Recognition of a winged helix-turn-helix domain by an antibody Fv

An arginine on a strand of the target, a winged helix-turn-helix domain-containing protein, met mixed company in the starting antibody: it formed salt bridges with heavy-chain aspartates while lying against a heavy-chain arginine.

Target sequence: MSNCETKVLSALKKGMRVTRKTAIQRGWCENLTATISDLRSKGYPIDTVTAKLPEGGSYTRYRLNQAAAS

Starting design: VH: QVQLVQSGAEVKETGESLNISCKVSGNSFTDYDISWVRQMPGNGLEWMGRIDPGKNNINYRPSFQGHVTISADKSTSTAYLQWRSLKASDTAMYYCAREGPIGSSSSYTFDPFDIWGQGTMVTVSS VL: EIVMTQSPLTLPVTPGAPASISCRSSQSLVDDDGNNDLDWYLQKPGQSPQLLIYLASKRYSGVPDRFSGSGSGTDFTLKISRVEAEDVGVYYCMQPMSYPDFGQGTRLEIK

Modelled complex:
């Protein structure tokens, strides 16, 4: 697993918000979408969440889903 | 206008199963996450886990994963907390709480718990 | 897990006097947007918890303005400018940046 994948997965397991801004600001990686795709291909159950901003618009974050073993 | 109404108090024995409920009225059930919070006798509050009923996305605090099951039924607007085998240490008050739409910053990982159920007391004797 | 430490654990107060409750976190609660992610709840005797303050300093709807929150980083304070009998109960701080962690609670009592 890459260093970026490890950092992203660790944050998801702690219930932290993981967004593109998070990954860039913390120096994890610049292409979070690709990192999430790679983690999903390895079997990690990660959901995409679209959240509305109070001022309008939206942003994307990711959450681990612990509902069921696949 | 929004209410979270929990099922009634339970008196159980160790090893029994239990399913307690939290019925949501006054808003769209699938729009807001529902969390479960434990309060052991004489102790503080402890977050256990949450569910996004719209996506069936579930998270558990690691210490509760495998010990309880969180679920939801969209047709009845009800969230559930379930044990397969109760322990005496499960004796506690259990609350459900909604993550509310308080117009907060986009940075929130968990929105504030703005509406709480009335609590379900669970007593487990050995 | 972020450890949330409150002081004092018990706070006896004369009616009409000010009260101050401290909450310290084991990690910074400053989020990616620069906000301080710290919430305060009150649990009155025999009742469910109720939200008082969010984002360290914003009062929830219907909360009297005698309640105020302040602080940043790891150190936060809840103040009641003039304690009333209805304010008795247990006050909890909570971090919402990850799986939530509550402080151990501060019991406010009228002496």
């Amino acid at each position: 697993m890459s260093n970026c994948e490890t950092k992203v997965l660790s944050a998801l397991k702690k219930g932290m918000r993981v967004t593109r801004k998070t990954a860039i600001q913390r120096g994890w990686c610049e292409n979070l979408t690709a990192t999430i795709s790679d983690l999903r291909s390895k079997g990690y159950p990660i959901d995409t969440v679209t959240a509305k901003l109070p001022e309008g618009g939206s942003y994307t974050r990711y959450r681990l889903n612990q509902a069921a073993a696949s | 206008q929004v209410q979270l109404v929990q099922s009634g108090a339970e008196v159980k024995e160790t090893g029994e199963s239990l399913n307690i409920s939290c019925k949501v009225s006054g808003n769209s059930f699938t729009d807001y996450d529902i969390s479960w919070v434990r309060q052991m006798p004489g102790n503080g509050l402890e977050w256990m886990g949450r569910i996004d009923p719209g996506k069936n996305n579930i998270n558990y605090r690691p210490s509760f994963q495998g010990h309880v099951t969180i679920s939801a039924d969209k047709s009845t607007s009800t969230a559930y907390l379930q044990w397969r085998s109760l322990k005496a240490s499960d004796t506690a008050m259990y609350y459900c709480a909604r993550e509310g739409p308080i117009g907060s910053s986009s940075s929130y990982t968990f929105d504030p718990f703005d509406i709480w159920g009335q609590g379900t007391m669970v007593t487990v004797s050995s | 897990e972020i450890v949330m430490t409150q002081s004092p654990l018990t706070l006896p107060v004369t009616p009409g006097a000010p009260a101050s409750i401290s909450c310290r976190s084991s990690q910074s609660l400053v989020d990616d947007d620069g906000n301080n992610d710290l919430d305060w709840y009150l649990q009155k005797p025999g009742q469910s918890p109720q939200l008082l303050i969010y984002l360290a300093s914003k009062r929830y709807s219907g909360v009297p303005d005698r309640f105020s929150g302040s602080g940043s980083g790891t150190d936060f304070t809840l103040k009641i400018s003039r304690v009333e009998a209805e304010d008795v109960g247990v006050y909890y701080c909570m971090q919402p940046m990850s799986y939530p962690d509550f402080g151990q609670g501060t019991r406010l009592e009228i002496k």

That target residue was R63. Numbering runs sequentially along each chain, and residues without a heavy-chain or light-chain label belong to the target. All structures and binding changes were computed, not measured.

Variant 1. The edits were heavy-chain R50->Q and N57->W. The arginine had rested against R63, while the asparagine had hydrogen-bonded to D47 and touched R63 and N65. Grafting both edits onto the starting design greatly loosened its predicted grip. No reliable pose emerged. Tryptophan may have crowded a polar site, but neither edit was tested alone.

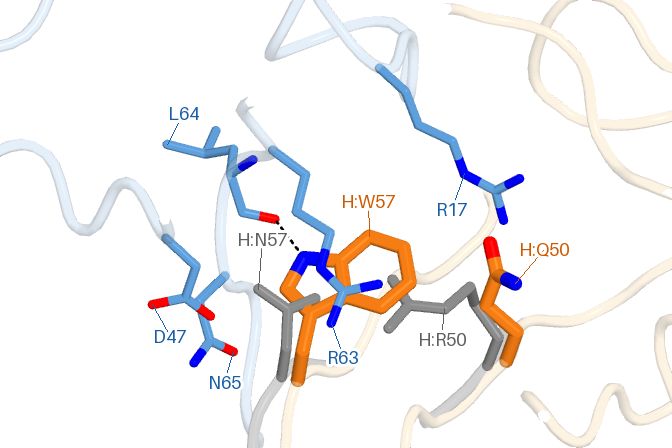
Heavy-chain N57->W and R50->Q near D47, R63 and N65, with old side chains gray, new ones orange and target residues blue. Each close-up shows one of several predicted models, with close polar atoms joined by dashes; the text counts only contacts that most of the models share.

Variant 2. Heavy-chain N57->S shortened the side chain that met D47, R63 and N65. The prediction was that binding went down. Serine kept the D47 hydrogen bond but lost the packing, probably for lack of reach, and heavy-chain Q65 lost its bond to Q66.

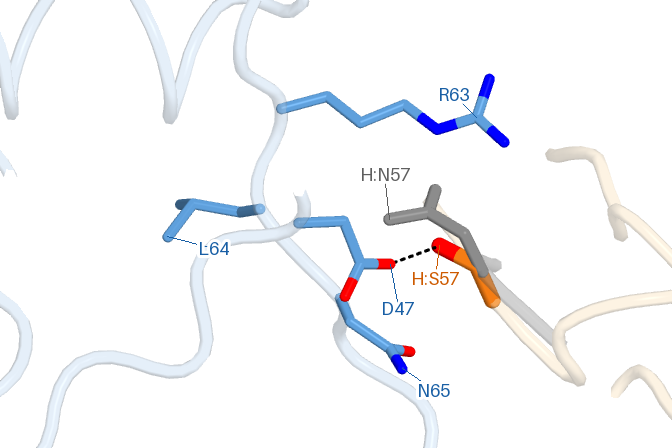
Heavy-chain N57->S with D47, R63, L64 and N65.

Variant 3. Heavy-chain I58->M replaced a residue that touched A67 and bonded through its backbone to N65 and Q66. Given this edit, modelled binding dropped. Methionine kept the same contacts, which left the decline unexplained.

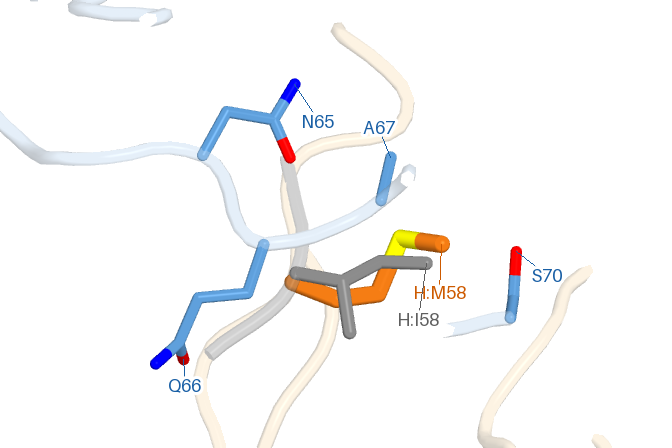
Heavy-chain I58->M beside N65, Q66 and A67.

Variant 4. Heavy-chain I102->L altered a CDR-H3 residue with no lasting target contact. The substitution enhanced predicted affinity and was carried forward. Leucine found no steady partner either, so the benefit may have come indirectly, through the shape of the loop.

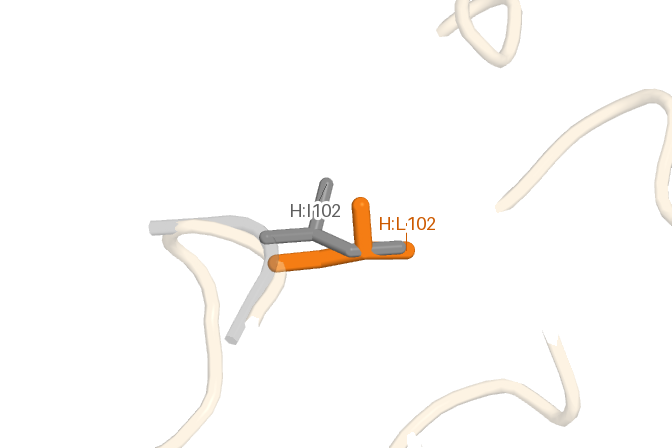
Heavy-chain I102->L, with no target residue near enough to draw.

Variant 5. Heavy-chain N56->S and S105->Q changed an asparagine whose backbone bonded to N65 and a serine that grazed Y59. With both introduced, binding was predicted to weaken. The N65 bond survived and glutamine reached P54, but heavy-chain S106 left Y59 and heavy-chain T109 lost a backbone bond to R61, suggesting that CDR-H3 had shifted.

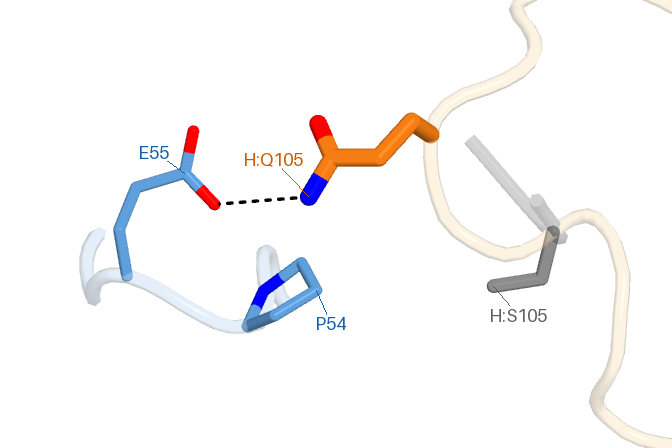
Heavy-chain S105->Q near P54 and E55, with the old binder overlaid on the new pose.

Variant 6. Heavy-chain Y108->V removed the aromatic ring from a residue whose backbone bonded to R61. Relative to the best design so far, computed affinity was lowered. Valine only brushed R17, and the R61 bond disappeared, perhaps because the loop settled differently in this setting.

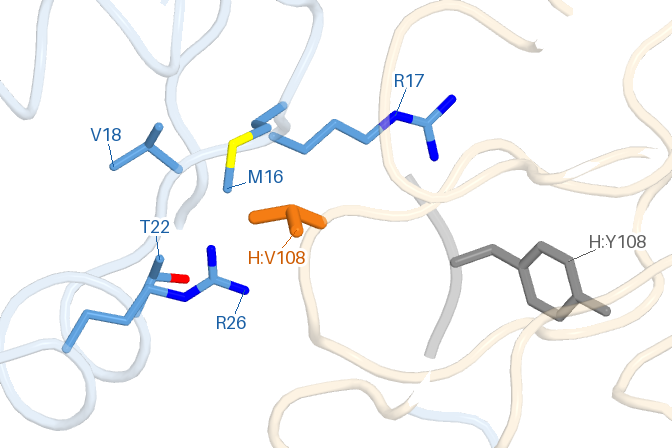
Heavy-chain Y108->V near M16, R17 and V18, with the old binder overlaid on the new pose.

Variant 7. Heavy-chain D52->N was combined with heavy-chain Y108->V. The aspartate by then only skimmed R63, while the tyrosine's backbone bonded to R61. Grafting the pair onto the best design so far improved its predicted grip, and both were kept. Asparagine lay against V49, valine retained the R61 bond, and heavy-chain D31 and N57 gained packing with K52 and V49, respectively. Since valine alone had hurt, the asparagine was the likely source of the gain, alone or in concert with it. A neutral amide plausibly suited nonpolar V49 better than a carboxylate did.

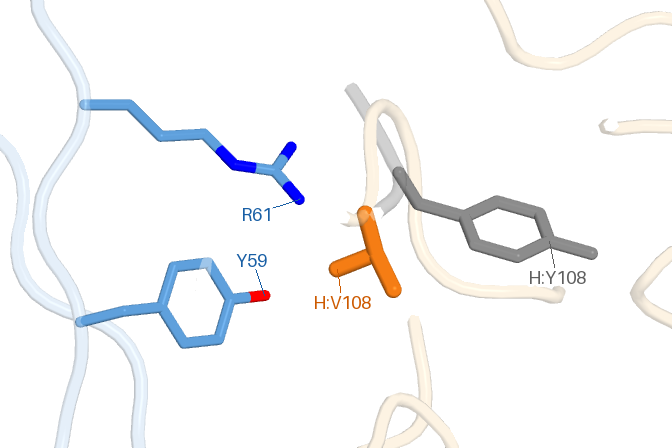
Heavy-chain Y108->V near Y59 and R61, with the old binder overlaid on the new pose.

Variant 8. Heavy-chain F110->L replaced a ring in slight contact with G15 and R61. Predicted binding was flat, and the edit was set aside. Leucine met A51, and salt bridges formed elsewhere to R17 and R61, possibly offsetting the loss of backbone bonds to R61.

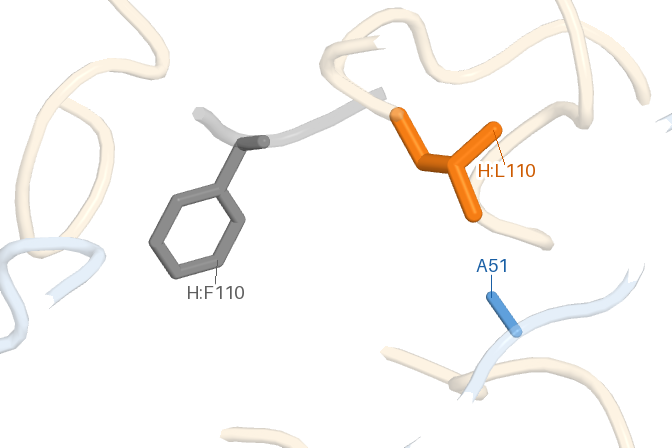
Heavy-chain F110->L beside A51, with the old binder overlaid on the new pose.

Variant 9. Heavy-chain N57->E replaced an amide that hydrogen-bonded to D47, R63 and the L64 backbone while nestling against V49, R63 and N65. Given this edit, modelled binding dropped steeply. The complex could not be placed with confidence. A longer, negative side chain probably fitted poorly and repelled D47, despite the nearby arginine.

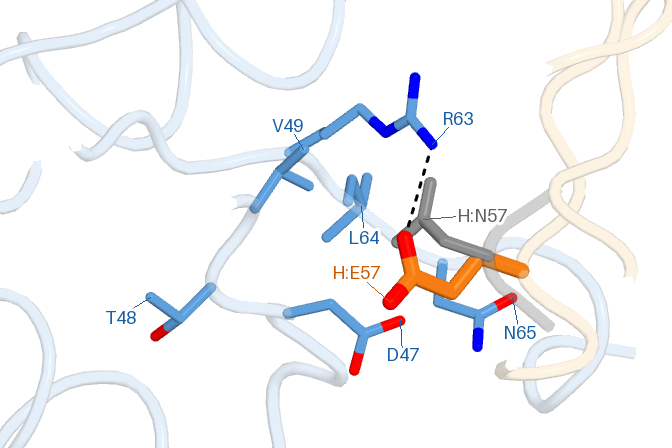
Heavy-chain N57->E among D47, V49, R63, L64 and N65.

Variant 10. Light-chain D33->E lengthened an acid that formed a salt bridge with K21. The substitution was about neutral for predicted affinity and was not adopted. Glutamate preserved the bridge, and the flexible lysine presumably accommodated either length.

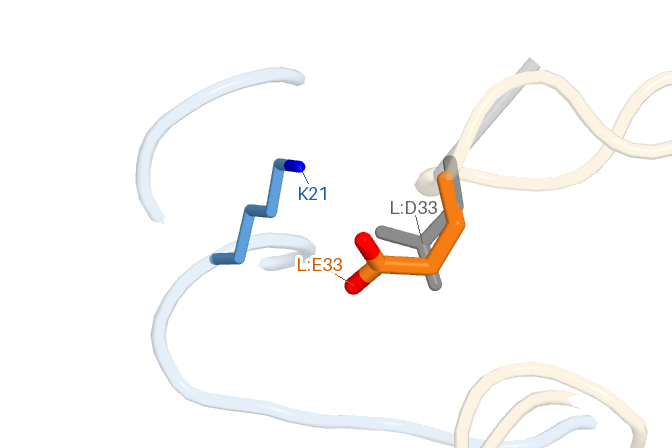
Light-chain D33->E facing K21.

Variant 11. Heavy-chain N52->D and F110->E put acids in place of the asparagine against V49 and the ring that grazed G15 and R61. With both introduced, binding was expected to weaken greatly. Glutamate paired with R17, but aspartate gave up V49 and scarcely reached R63, and backbone bonds to R61 vanished. This fitted a preference for a neutral heavy-chain residue 52, although the glutamate may have shared the blame.

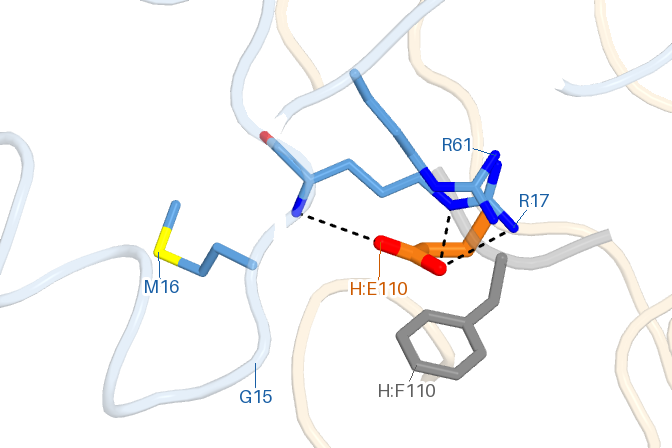
Heavy-chain F110->E with G15, M16, R17 and R61.

Variant 12. Heavy-chain T109->V came with light-chain S98->Y. The threonine's backbone had bonded to R61, and the serine had lightly touched K14, G15 and M16. Relative to the best design so far, computed affinity was neither raised nor lowered, and neither edit was kept. Valine met L53 and Y59, and tyrosine met K14 and M16. The new packing may have balanced lost backbone bonds to R61.

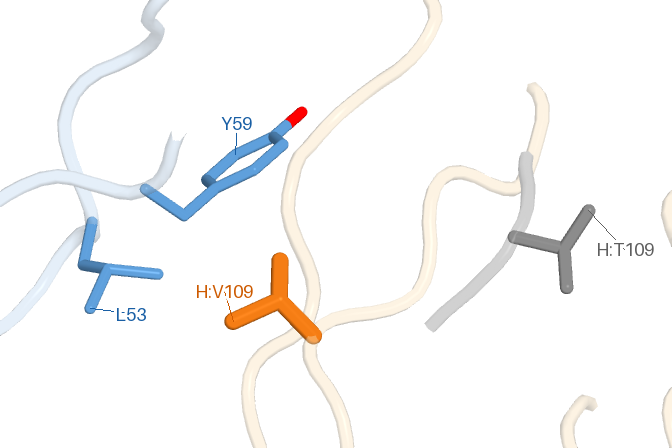
Heavy-chain T109->V near L53 and Y59, with the old binder overlaid on the new pose.

Variant 13. Heavy-chain D31->I replaced an acid that lay against K52 in a salt bridge. Grafting it onto the best design so far loosened the modelled grip. Isoleucine held no steady contact, so the lost charge pair was the likely cause.

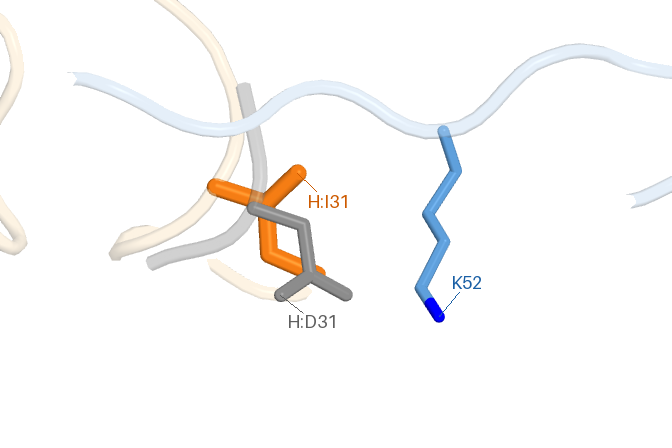
Heavy-chain D31->I beside K52.

Variant 14. Heavy-chain G103->Y and light-chain D33->G changed a glycine that skimmed L53 and P54 and the acid paired with K21. The prediction was that binding stayed flat, and the pair was left behind. Tyrosine found no stable partner, and the new glycine hardly touched K21. That salt bridge seemed dispensable, unless the tyrosine compensated indirectly.

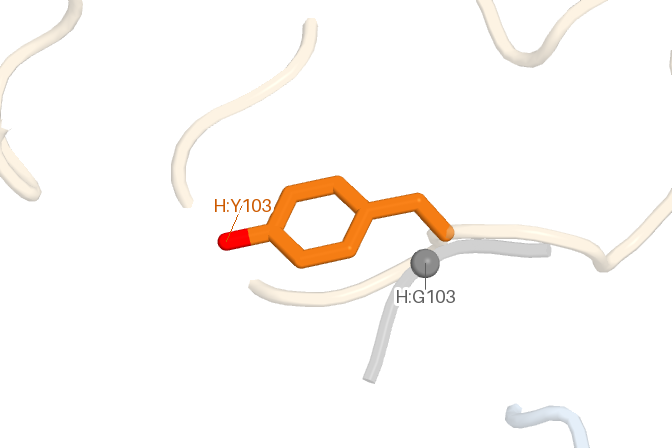
Heavy-chain G103->Y, with no target residue near enough to draw.

Variant 15. Heavy-chain S106->F and D111->V replaced a serine whose backbone bonded to R17 and an aspartate hydrogen-bonded to Y59. Given these edits, predicted binding stayed level, and neither was retained. Both positions lost steady contact, and backbone bonds to R61 broke. Gains elsewhere, including a salt bridge from heavy-chain D33 to R61 and hydrogen bonds to R63, may have made up the difference.

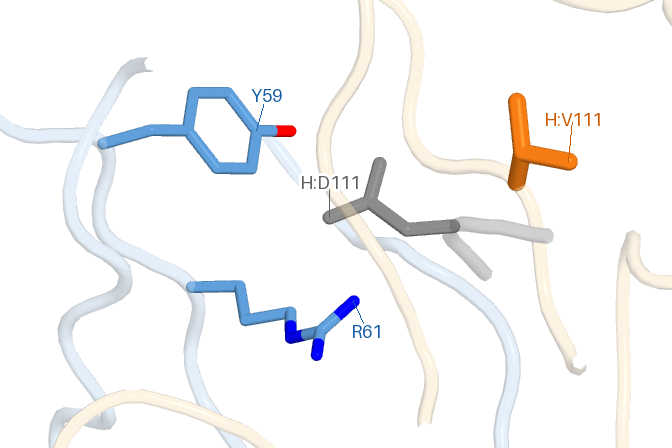
Heavy-chain D111->V with Y59 and R61.

Variant 16. Heavy-chain N57->S and V108->Y changed the asparagine among D47, V49, R63, L64 and N65 and the valine whose backbone bonded to R61. The substitutions reduced predicted affinity. Tyrosine kept the R61 bond, and serine still bonded to D47 and R63 but no longer reached V49, L64 or N65. As in variant 2, the shorter serine was a likely cause, though it was not isolated here.

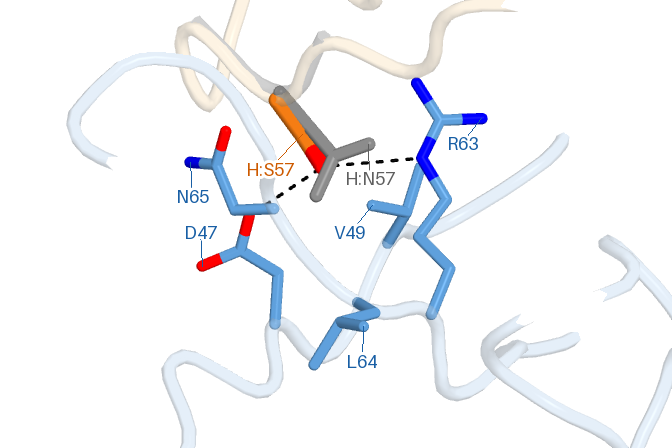
Heavy-chain N57->S among D47, V49, R63, L64 and N65.

Variant 17. Heavy-chain N59->Q and T109->S altered an amide bonded to the L64 backbone and a threonine whose own backbone bonded to R61. With both introduced, binding was predicted to improve, and the pair was carried forward. The old bonds persisted, glutamine added packing against R63, and serine settled against M16 and R17, hydrogen-bonding to the G15 and R17 backbones. Longer reach at one site, a less hindered hydroxyl at the other, or both could have helped.

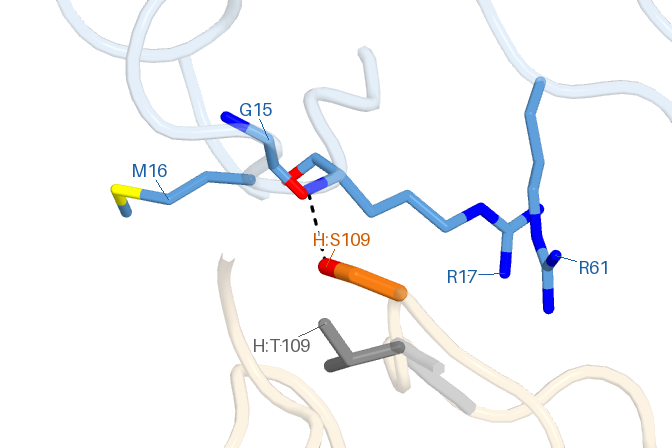
Heavy-chain T109->S with G15, M16, R17 and R61.

Variant 18. Heavy-chain L102->V shortened a residue without a steady target partner. Relative to the best design so far, modelled affinity was essentially unchanged, so leucine stayed. Valine merely grazed P54, apparently too lightly to matter.

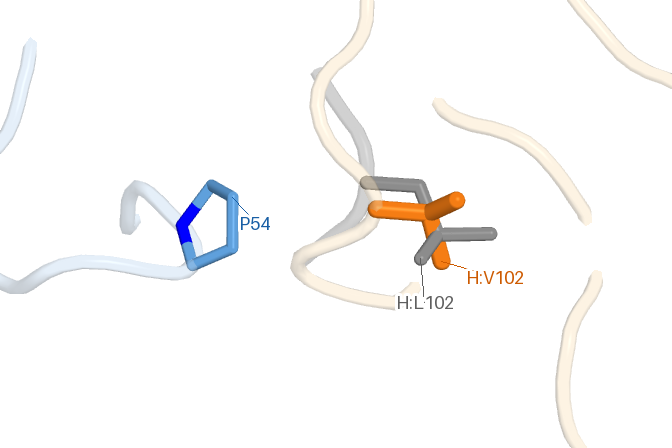
Heavy-chain L102->V near P54.

The best design overall was variant 17, which carried heavy-chain D52->N, N59->Q, I102->L, Y108->V and T109->S. It was predicted to bind far better than the starting design, and its interface was modelled with confidence.

Final design: VH: QVQLVQSGAEVKETGESLNISCKVSGNSFTDYDISWVRQMPGNGLEWMGRINPGKNNIQYRPSFQGHVTISADKSTSTAYLQWRSLKASDTAMYYCAREGPLGSSSSVSFDPFDIWGQGTMVTVSS VL: EIVMTQSPLTLPVTPGAPASISCRSSQSLVDDDGNNDLDWYLQKPGQSPQLLIYLASKRYSGVPDRFSGSGSGTDFTLKISRVEAEDVGVYYCMQPMSYPDFGQGTRLEIK

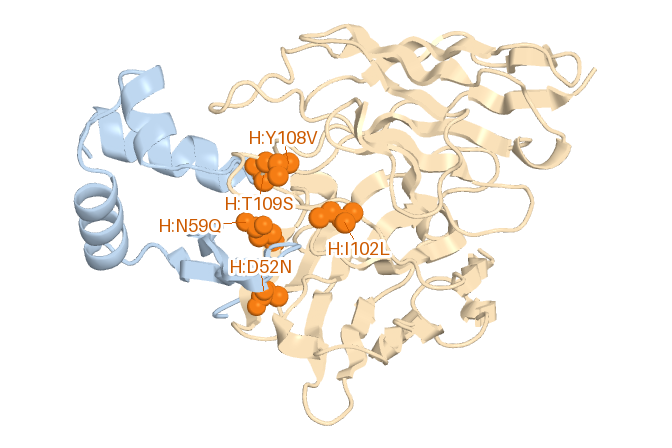
The whole final complex, with the target pale blue, the binder pale orange and side chains that differ from the start as orange spheres.

The predictions favored neutral amides in CDR-H2, facing the strand surface formed by D47, V49, R63 and L64. Heavy-chain N57 was central, since every variant that made it shorter, bulkier or acidic fared worse. Beside it, the favored design placed heavy-chain N52 against V49 and heavy-chain Q59 against R63, though each arrived with a second edit. At heavy-chain position 58, whose backbone held N65 and Q66, isoleucine was preferred to methionine.

In CDR-H3, the favored arrangement had the small hydroxyl side chain of heavy-chain S109 against the loop from G15 to R17, with backbone bonds from heavy-chain V108 and S109 to R61. That valine was unfavorable when introduced alone. Leucine or valine served at heavy-chain position 102, for reasons the contacts did not reveal.

The predicted value of charge depended on its location. An acid at heavy-chain position 31, opposite K52, was worth keeping, whereas the light-chain acid opposite K21 appeared replaceable. Although the site was rich in basic residues, the predictions argued against acids at heavy-chain position 57 or at heavy-chain positions 52 and 110 together, and no variant that introduced an aromatic side chain improved modelled binding.